Mutations in an antibody Fv modelled against a Nocardia putative gamma-glutamylcyclotransferase

The target is a putative gamma-glutamylcyclotransferase from Nocardia, possibly a single domain of it.

Target sequence (residues cited without a prefix): MQDYGATPAAGDAEVNEPGDEPRAAFPRAVAAGDALFAYGTLQFAPVLAALLGRAPRLRLGVARDWRVAALPGRRYPGLVPAAGRIAAGFVLGGLTRAEWEILDRFEDAEYDLRPIRVVLAPDGDEADPGETRAILSYVWTAEVTAADWLPETFAREELTAYVDRCERWRENGMPSEGW

Starting Fv (heavy chain H: and light chain L:, each numbered sequentially): VH: QVQLPESGPRLVKPSETLSLTCSVSGESISNSDLSWTWIRQHPGKGLEWIGNIDYEGSTYYSPSLKTRLTISIDTSKNQFYLRLNSATAADTAVYYCARAFIMILSEDGSYQIMYVWGQGTTVTVSS VL: DIVMTQSPLSLPVTPGEPASISCRSSQSLLSSNGKNFLDWYLQKPGQSPQLLIYLAGLQFSGVPDRFSGSGSGTYFTLKISRVEAEDVGVYYCMQSRQEPHTFGQGTKVEIK

Structure prediction before any mutation:
């Protein structure tokens, strides 16, 4: 769902899902207030405002032993394990359950939402600085390219159009395919 | 709660060495994610970055002070130090220590956030 | 050395009014990772400086939402949407793109 220019994934699930074998429960339930590590398009305030109607406060974070990979045929990236590499991004806190549902519906089916270890920028003088915390992130589960995805390049070349598509997606009732 | 009290002589004679100690409490100075910074503020003027030191003892110094400046660390006392040789009246200032958090944002990019500051100590250089 | 130039140097305000402070750098503060290494500090009367904004636009812990930072490259702005009496003091921008780290001259915000 992160790719406005990509063909919808094969096997779209809109067709008669109650008649099929029940899918396993949706990814582990998130609680209101759970945080997200955003390493890709969700790190941009205009994208968040388009999807959520507000831009949550951002906090700098890095995930060691991960990289933000460019994806074949997609304009958005994937987070994959990579020993010795660094994925920088922002942590979004204070997401409501409704906001989590919007993001989960928005994200490509090839993402797996799971906790990863994130080093957070300090949040006051009483916290142990540099604590690594388990923060939820959309980990990519399919093929990647050898190239890194660069947020500056995306911001310069893609961001305006991407925001427009996010706004359209919301206006059109958050369709599960046909972006 | 991290505290960073600065201490040392408040009066230094010209040509003598200005020596200050920053004592770190509530946190270990040997944390590899941190660097320790000295900043000063001349009377009625703005802030001037002096230099820093990390847990391994690697230092960066302001070029204008580099030939007279030593910053050092003592992990056993949980302290770091400023030593400025050949003091002149121009070194009269409030001296601050600060804790900076180091975030490595890419293989080639490192960023430092000075998020905890000491209370400052006034040093006067005069006869 | 990267020279940081703030404007204005003195900013008298009435409580409830907006305030805006600009900061210009002699070289780009944009790093190869796409982040601007520009921070804002407030030094309230008789106090040590405190961090307000880091990476040009991220609010540090406990900073009220009325403070916002923006800009990229060589030009940056700190805005206070409605000044309160507790906001008086001297505001400094600082770059950490290269050593030595350097501050702007400071902008004194005070009540008229």
């Amino acid at each position: 769902m992160q790719d406005y220019g990509a063909t919808p994934a094969a096997g779209d699930a809109e067709v008669n899902e109650p008649g099929d074998e029940p899918r396993a429960a949706f990814p582990r339930a998130v609680a209101a207030g759970d945080a997200l590590f955003a390493y890709g398009t969700l790190q941009f305030a205009p994208v968040l405002a388009a999807l959520l109607g507000r831009a949550p406060r951002l906090r700098l974070g890095v995930a060691r032993d991960w990289r933000v990979a460019a994806l074949p045929g997609r304009r958005y990236p994937g987070l994959v394990p990579a020993a010795g590499r660094i994925a920088a991004g922002f942590v979004l806190g204070g997401l409501t359950r409704a906001e989590w549902e919007i993001l989960d519906r928005f994200e490509d089916a090839e993402y797996d939402l799971r906790p990863i270890r994130v080093v957070l920028a300090p949040d006051g003088d009483e916290a142990d600085p540099g604590e690594t915390r388990a923060i939820l992130s959309y980990v990519w589960t399919a093929e990647v390219t050898a190239a890194d995805w660069l947020p500056e390049t995306f911001a310069r070349e893609e961001l305006t159009a991407y925001v427009d598509r996010c706004e359209r997606w919301r206006e059109n009732g958050m369709p599960s395919e046909g972006w | 709660q991290v505290q960073l009290p600065e201490s040392g002589p408040r009066l230094v004679k010209p040509s003598e060495t200005l020596s200050l100690t920053c004592s770190v409490s509530g946190e270990s100075i040997s944390n590899s994610d941190l660097s320790w910074t000295w900043i000063r503020q001349h009377p009625g003027k703005g802030l001037e970055w002096i230099g820093n030191i990390d847990y391994e003892g690697s230092t960066y110094y302001s070029p204008s002070l580099k030939t007279r400046l030593t910053i050092s660390i003592d992990t056993s006392k949980n302290q770091f130090y400023l030593r400025l040789n050949s003091a002149t009246a121009a070194d009269t200032a409030v001296y601050y220590c600060a804790r900076a958090f180091i975030m490595i944002l890419s293989e080639d990019g490192s960023y430092q956030i000075m998020y905890v500051w000491g209370q400052g100590t006034t040093v006067t250089v005069s006869s | 050395d990267i020279v940081m130039t703030q404007s204005p140097l003195s900013l008298p305000v009435t409580p409830g009014e907006p305030a805006s402070i600009s900061c210009r750098s002699s070289q780009s503060l944009l790093s190869s990772n796409g982040k601007n290494f520009l921070d804002w500090y407030l030094q309230k009367p008789g106090q040590s400086p405190q961090l307000l904004i880091y990476l040009a636009g991220l609010q540090f812990s406990g900073v009220p939402d009325r403070f916002s930072g923006s800009g990229s490259g060589t030009y940056f702005t700190l805005k206070i949407s409605r000044v309160e009496a507790e906001d008086v003091g001297v505001y400094y921008c600082m770059q950490s793109r290269q050593e030595p780290h350097t501050f702007g001259q400071g902008t004194k915000v005070e009540i008229k």

All structures and binding effects described here are computed, and none is measured.

The first variant is H:M103L, in CDR-H3. H:Met103 lies across the target's strand residues Leu60, Gly61, Val62, Val119 and Leu120 and reaches Ala121. The variant ranks far lower than the starting design, which remains the incumbent. Leucine keeps only Leu60 and Val62, while H:Tyr111 and L:Leu58 also lose Leu60. Hydrophobicity alone seems insufficient: methionine's long, flexible chain probably spreads over this surface in a way that a branched one cannot.

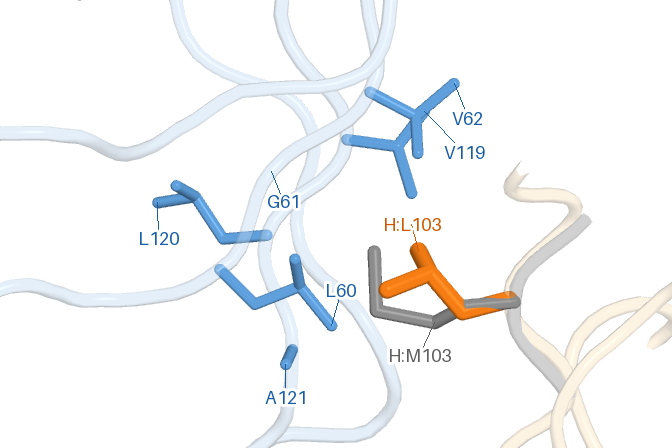
H:M103L is shown with target Leu60, Val62, Val119 and Leu120, with the old side chain gray, the new one orange and the target's residues blue. Only one of the repeated predictions is pictured each time, with dashes for its possible hydrogen bonds; some don't hold up in repeat predictions, and the text doesn't count them.

H:Y111A/L:G34L/L:K35R alters CDR-H3 and CDR-L1. H:Tyr111 rests on Leu60, L:Gly34 grazes Glu152, and L:Lys35 lies against Phe90. The predicted effect is negative, and the set is discarded. L:Leu34 reaches Pro151 and Glu152, and L:Arg35 adds a hydrogen bond to Gln43. However, H:Ala111 has no stable contact, L:Tyr54 loses its hydrogen bond to the Leu60 backbone, and H:Glu107 parts from Arg85. Losses around Leu60 may outweigh the gains, though no mutation is isolated.

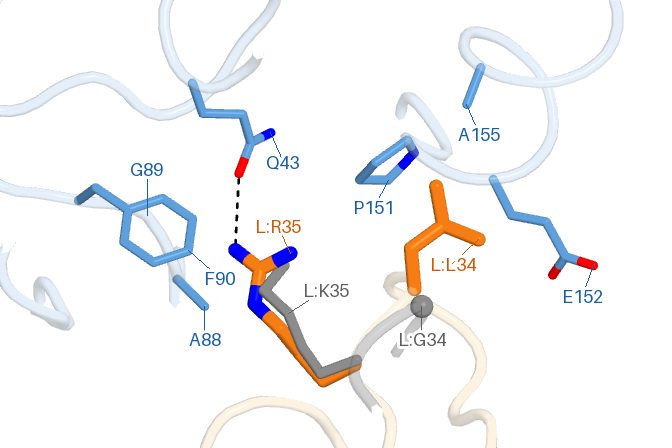
L:K35R and L:G34L are shown with target Gln43, Phe90, Pro151 and Glu152.

In H:I104E/L:F60Y, the original residues are an isoleucine of CDR-H3 touching Ile86 and a phenylalanine of CDR-L2 touching Gly124. This variant ranks higher and becomes the incumbent. H:Glu104 still packs against Ile86. L:Tyr60 hydrogen-bonds to the Gly124 and Asp125 backbones and the Asp125 side chain, and through its own backbone to Arg57. Elsewhere, L:Leu30 gains contact with Glu152. A hydroxyl plausibly suits this acidic loop, but its share of the gain cannot be separated from the glutamate's.

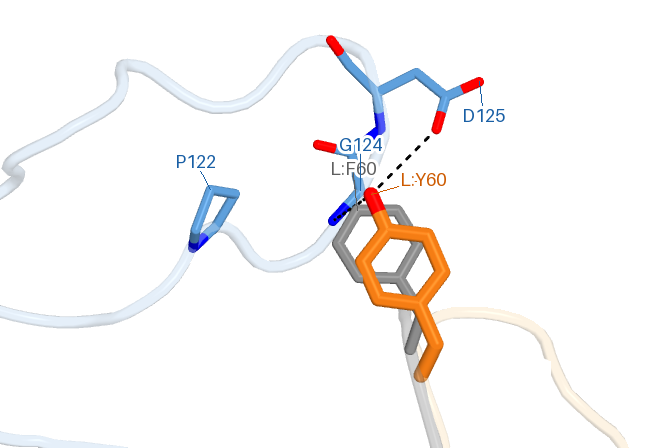
L:F60Y is shown with target Pro122, Gly124 and Asp125.

L:G34A adds a methyl group to CDR-L1, where glycine only brushes Glu152. The mutation is computed to be favorable and is carried forward. Alanine packs against Pro151 and Glu152 in a target helix, so it likely fills a small gap, and it may also stiffen the loop. Leucine reached the same residues earlier, but its companion mutations obscure whether it is tolerated.

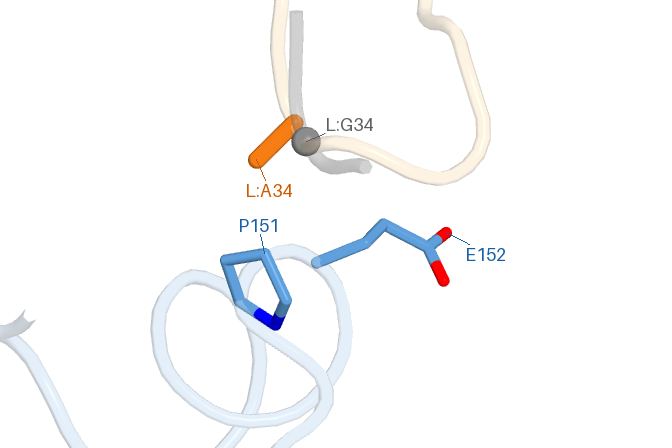
L:G34A is shown with target Pro151 and Glu152.

L:K35L replaces the adjacent lysine, which in the incumbent hydrogen-bonds to Gln43 and leans on Leu60 and Phe90. The predicted effect is strongly negative, so lysine stays. Leucine retains only Phe90, and both L:Tyr54 and L:Leu58 lose their interactions with Leu60. Lysine probably serves twice, with its carbon chain covering nonpolar surface and its amine reaching a polar partner. Leucine is shorter and has no side-chain donor.

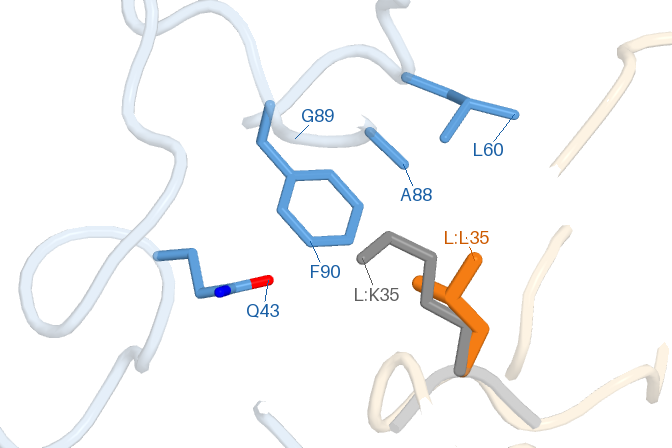
L:K35L is shown with target Gln43, Leu60 and Phe90.

L:S32W/L:S61K replaces a CDR-L1 serine at the fringe of Pro151 and Glu152 and a CDR-L2 serine against Asp123. The pair ranks far below the incumbent and is dropped. Tryptophan scarcely meets Glu152, and lysine touches Asp123 without forming a salt bridge. In CDR-H3, H:Phe101 loses Ala121, while H:Met103 trades Val119 for Ala121. Neither larger side chain finds a new partner, but the contacts do not explain so large a penalty.

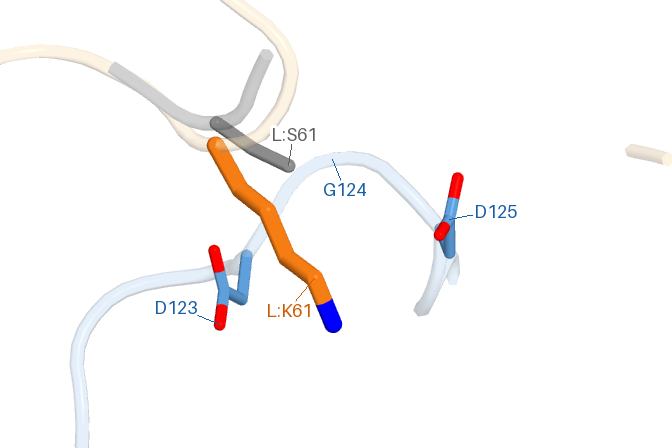
L:S61K is shown with target Asp123, Gly124 and Asp125.

L:N33D/L:L58E introduces two acids. L:Asn33 in CDR-L1 is only marginally near Ala88 and Pro151, whereas L:Leu58 in CDR-L2 covers target Leu58, Arg59, Leu60 and Phe90. The ranking is essentially unchanged, and the incumbent stands. Aspartate remains peripheral, and glutamate keeps target Leu58 and Phe90, while some light-chain contacts with Arg57 lapse. Unless the mutations offset each other, the broad packing of L:Leu58 contributes less than its extent suggests.

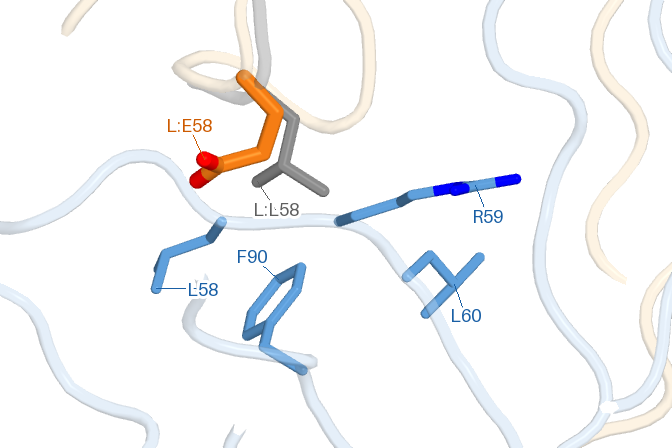
L:L58E is shown with target Leu58, Arg59, Leu60 and Phe90.

H:R99Y/H:F101P/L:L30F changes both chains. In CDR-H3, H:Arg99 skirts Asp125 and Pro129, and H:Phe101 spans Ala121, Pro122, Pro129 and Gly130. L:Leu30 in CDR-L1 touches Glu152. The combination is computed to be unfavorable and is not kept. L:Phe30 adds Ala155, but H:Tyr99 finds no lasting partner and H:Pro101 holds only Pro122. H:Glu27 and H:Leu34 also leave Pro129. Aromatic rings pack well against prolines, so losing the phenylalanine is a plausible, though unisolated, cause.

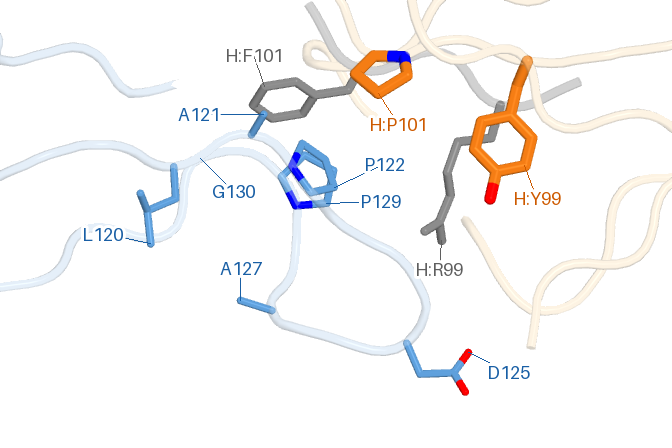
H:F101P and H:R99Y are shown with target Ala121, Pro122, Asp125, Pro129 and Gly130.

L:G57Q places a side chain at a CDR-L2 position with no persistent target contact. The predicted effect is neutral, and glycine is retained. Glutamine only skims Gln43, Ala45, Leu58 and Phe90 of the target, while L:Leu58 loses Arg59. There appears to be room here, but glutamine makes little use of it.

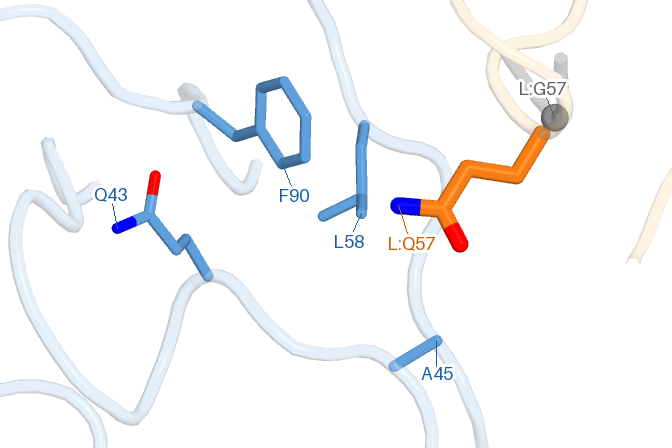
L:G57Q is shown with target Gln43, Ala45, Leu58 and Phe90.

L:S61H returns to the serine against Asp123. This variant ranks about level with the incumbent and is not adopted. Histidine hydrogen-bonds to the backbone and side chain of Asp123 and also touches Gly124. The extra bonds bring no clear predicted gain, perhaps because polar groups on a loop are already well satisfied by water.

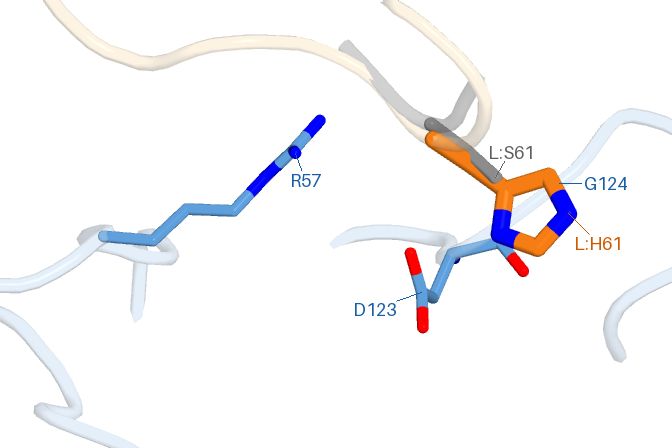
L:S61H is shown with target Arg57, Asp123 and Gly124.

L:A34R/L:L58S replaces the alanine on Pro151 and Glu152 and the leucine over target Leu58, Arg59, Leu60 and Phe90. It is computed to be strongly unfavorable and is rejected. The Fv shifts on the target: arginine meets Leu150 instead of pairing with Glu152, serine hardly reaches Phe90, and L:Lys35 loses Leu60. Arginine may be too large for the space that alanine fills, although the serine could also contribute.

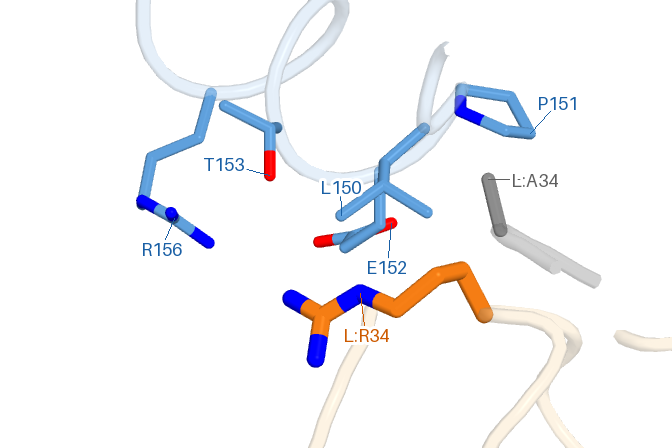
L:A34R is shown with target Leu150, Pro151 and Glu152.

H:E107R reverses the charge of a CDR-H3 glutamate that forms a salt bridge with Arg85. The ranking hardly moves, and glutamate stays. The new arginine sits close to the like-charged Arg85 with no evident cost. The salt bridge therefore seems to contribute little, as is common for flexible charges near solvent.

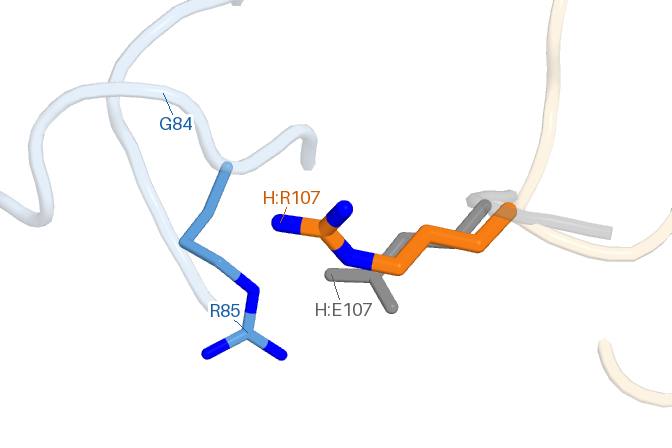
H:E107R is shown with target Gly84 and Arg85.

L:Y54Q alters a framework tyrosine that hydrogen-bonds to the backbone of Leu60. The variant ranks lower, so tyrosine is kept. Glutamine barely reaches Leu60, and L:Lys35 loses that residue too. Although glutamine can donate hydrogen bonds, it probably lacks the reach and rigidity with which the ring presents its hydroxyl to the strand.

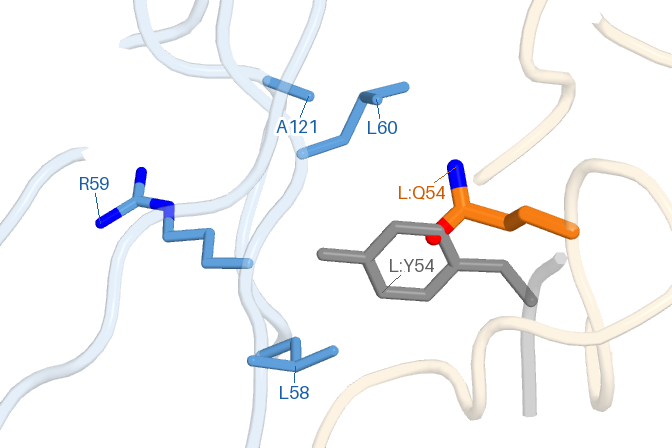
L:Y54Q is shown with target Leu58, Arg59, Leu60 and Ala121.

H:G109D/L:S32I/L:L58A combines mutations at a CDR-H3 glycine with no stable contact, the serine bordering Pro151 and Glu152, and the leucine over target Leu58, Arg59, Leu60 and Phe90. The predicted effect is positive, and the variant becomes the incumbent. H:Asp109 makes no stable contact, L:Ile32 stays marginal, and L:Ala58 keeps only target Leu58. L:Lys35 also loses Leu60, and L:Tyr60 its bonds to Asp125. The contacts do not account for the gain, but they indicate that leucine is dispensable at L:58.

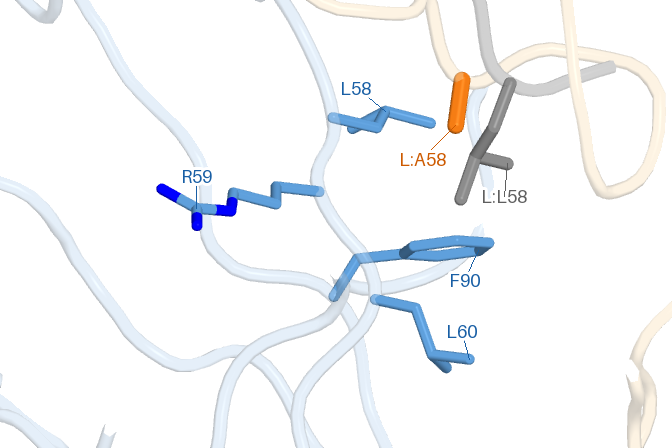
L:L58A is shown with target Leu58, Arg59, Leu60 and Phe90.

This incumbent is the best design overall. It carries H:I104E/H:G109D/L:S32I/L:G34A/L:L58A/L:F60Y, ranks far higher than the start, and has a confidently predicted interface.

Final Fv: VH: QVQLPESGPRLVKPSETLSLTCSVSGESISNSDLSWTWIRQHPGKGLEWIGNIDYEGSTYYSPSLKTRLTISIDTSKNQFYLRLNSATAADTAVYYCARAFIMELSEDDSYQIMYVWGQGTTVTVSS VL: DIVMTQSPLSLPVTPGEPASISCRSSQSLLSINAKNFLDWYLQKPGQSPQLLIYLAGAQYSGVPDRFSGSGSGTYFTLKISRVEAEDVGVYYCMQSRQEPHTFGQGTKVEIK

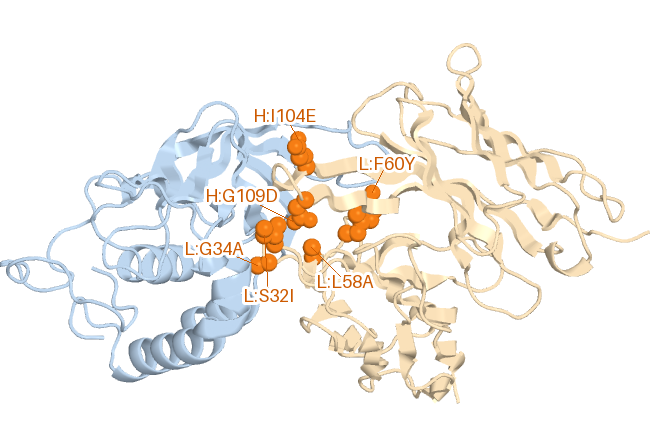
The final complex is shown with the target pale blue, the binder pale orange and the side chains that differ from the start as orange spheres.

The predictions favor a binder centered on the target strand around Leu60. They call for a long, flexible hydrophobe at H:103, a tyrosine at L:54 that reaches the strand's backbone, and a long hydrogen-bond donor at L:35 between Phe90 and Gln43. Alanine is favored over glycine at L:34, against Pro151. Evidence from combined mutations also supports aromatic rings at H:101, on Pro122 and Pro129, and at H:111, on Leu60, as well as tyrosine at L:60 beside Gly124.

The changes to avoid are leucine at H:103 or L:35, glutamine at L:54 and, less certainly, bulky residues at L:34. Position L:58 appears more permissive, and neither the salt bridge to Arg85 nor added hydrogen bonds to Asp123 do much for predicted binding.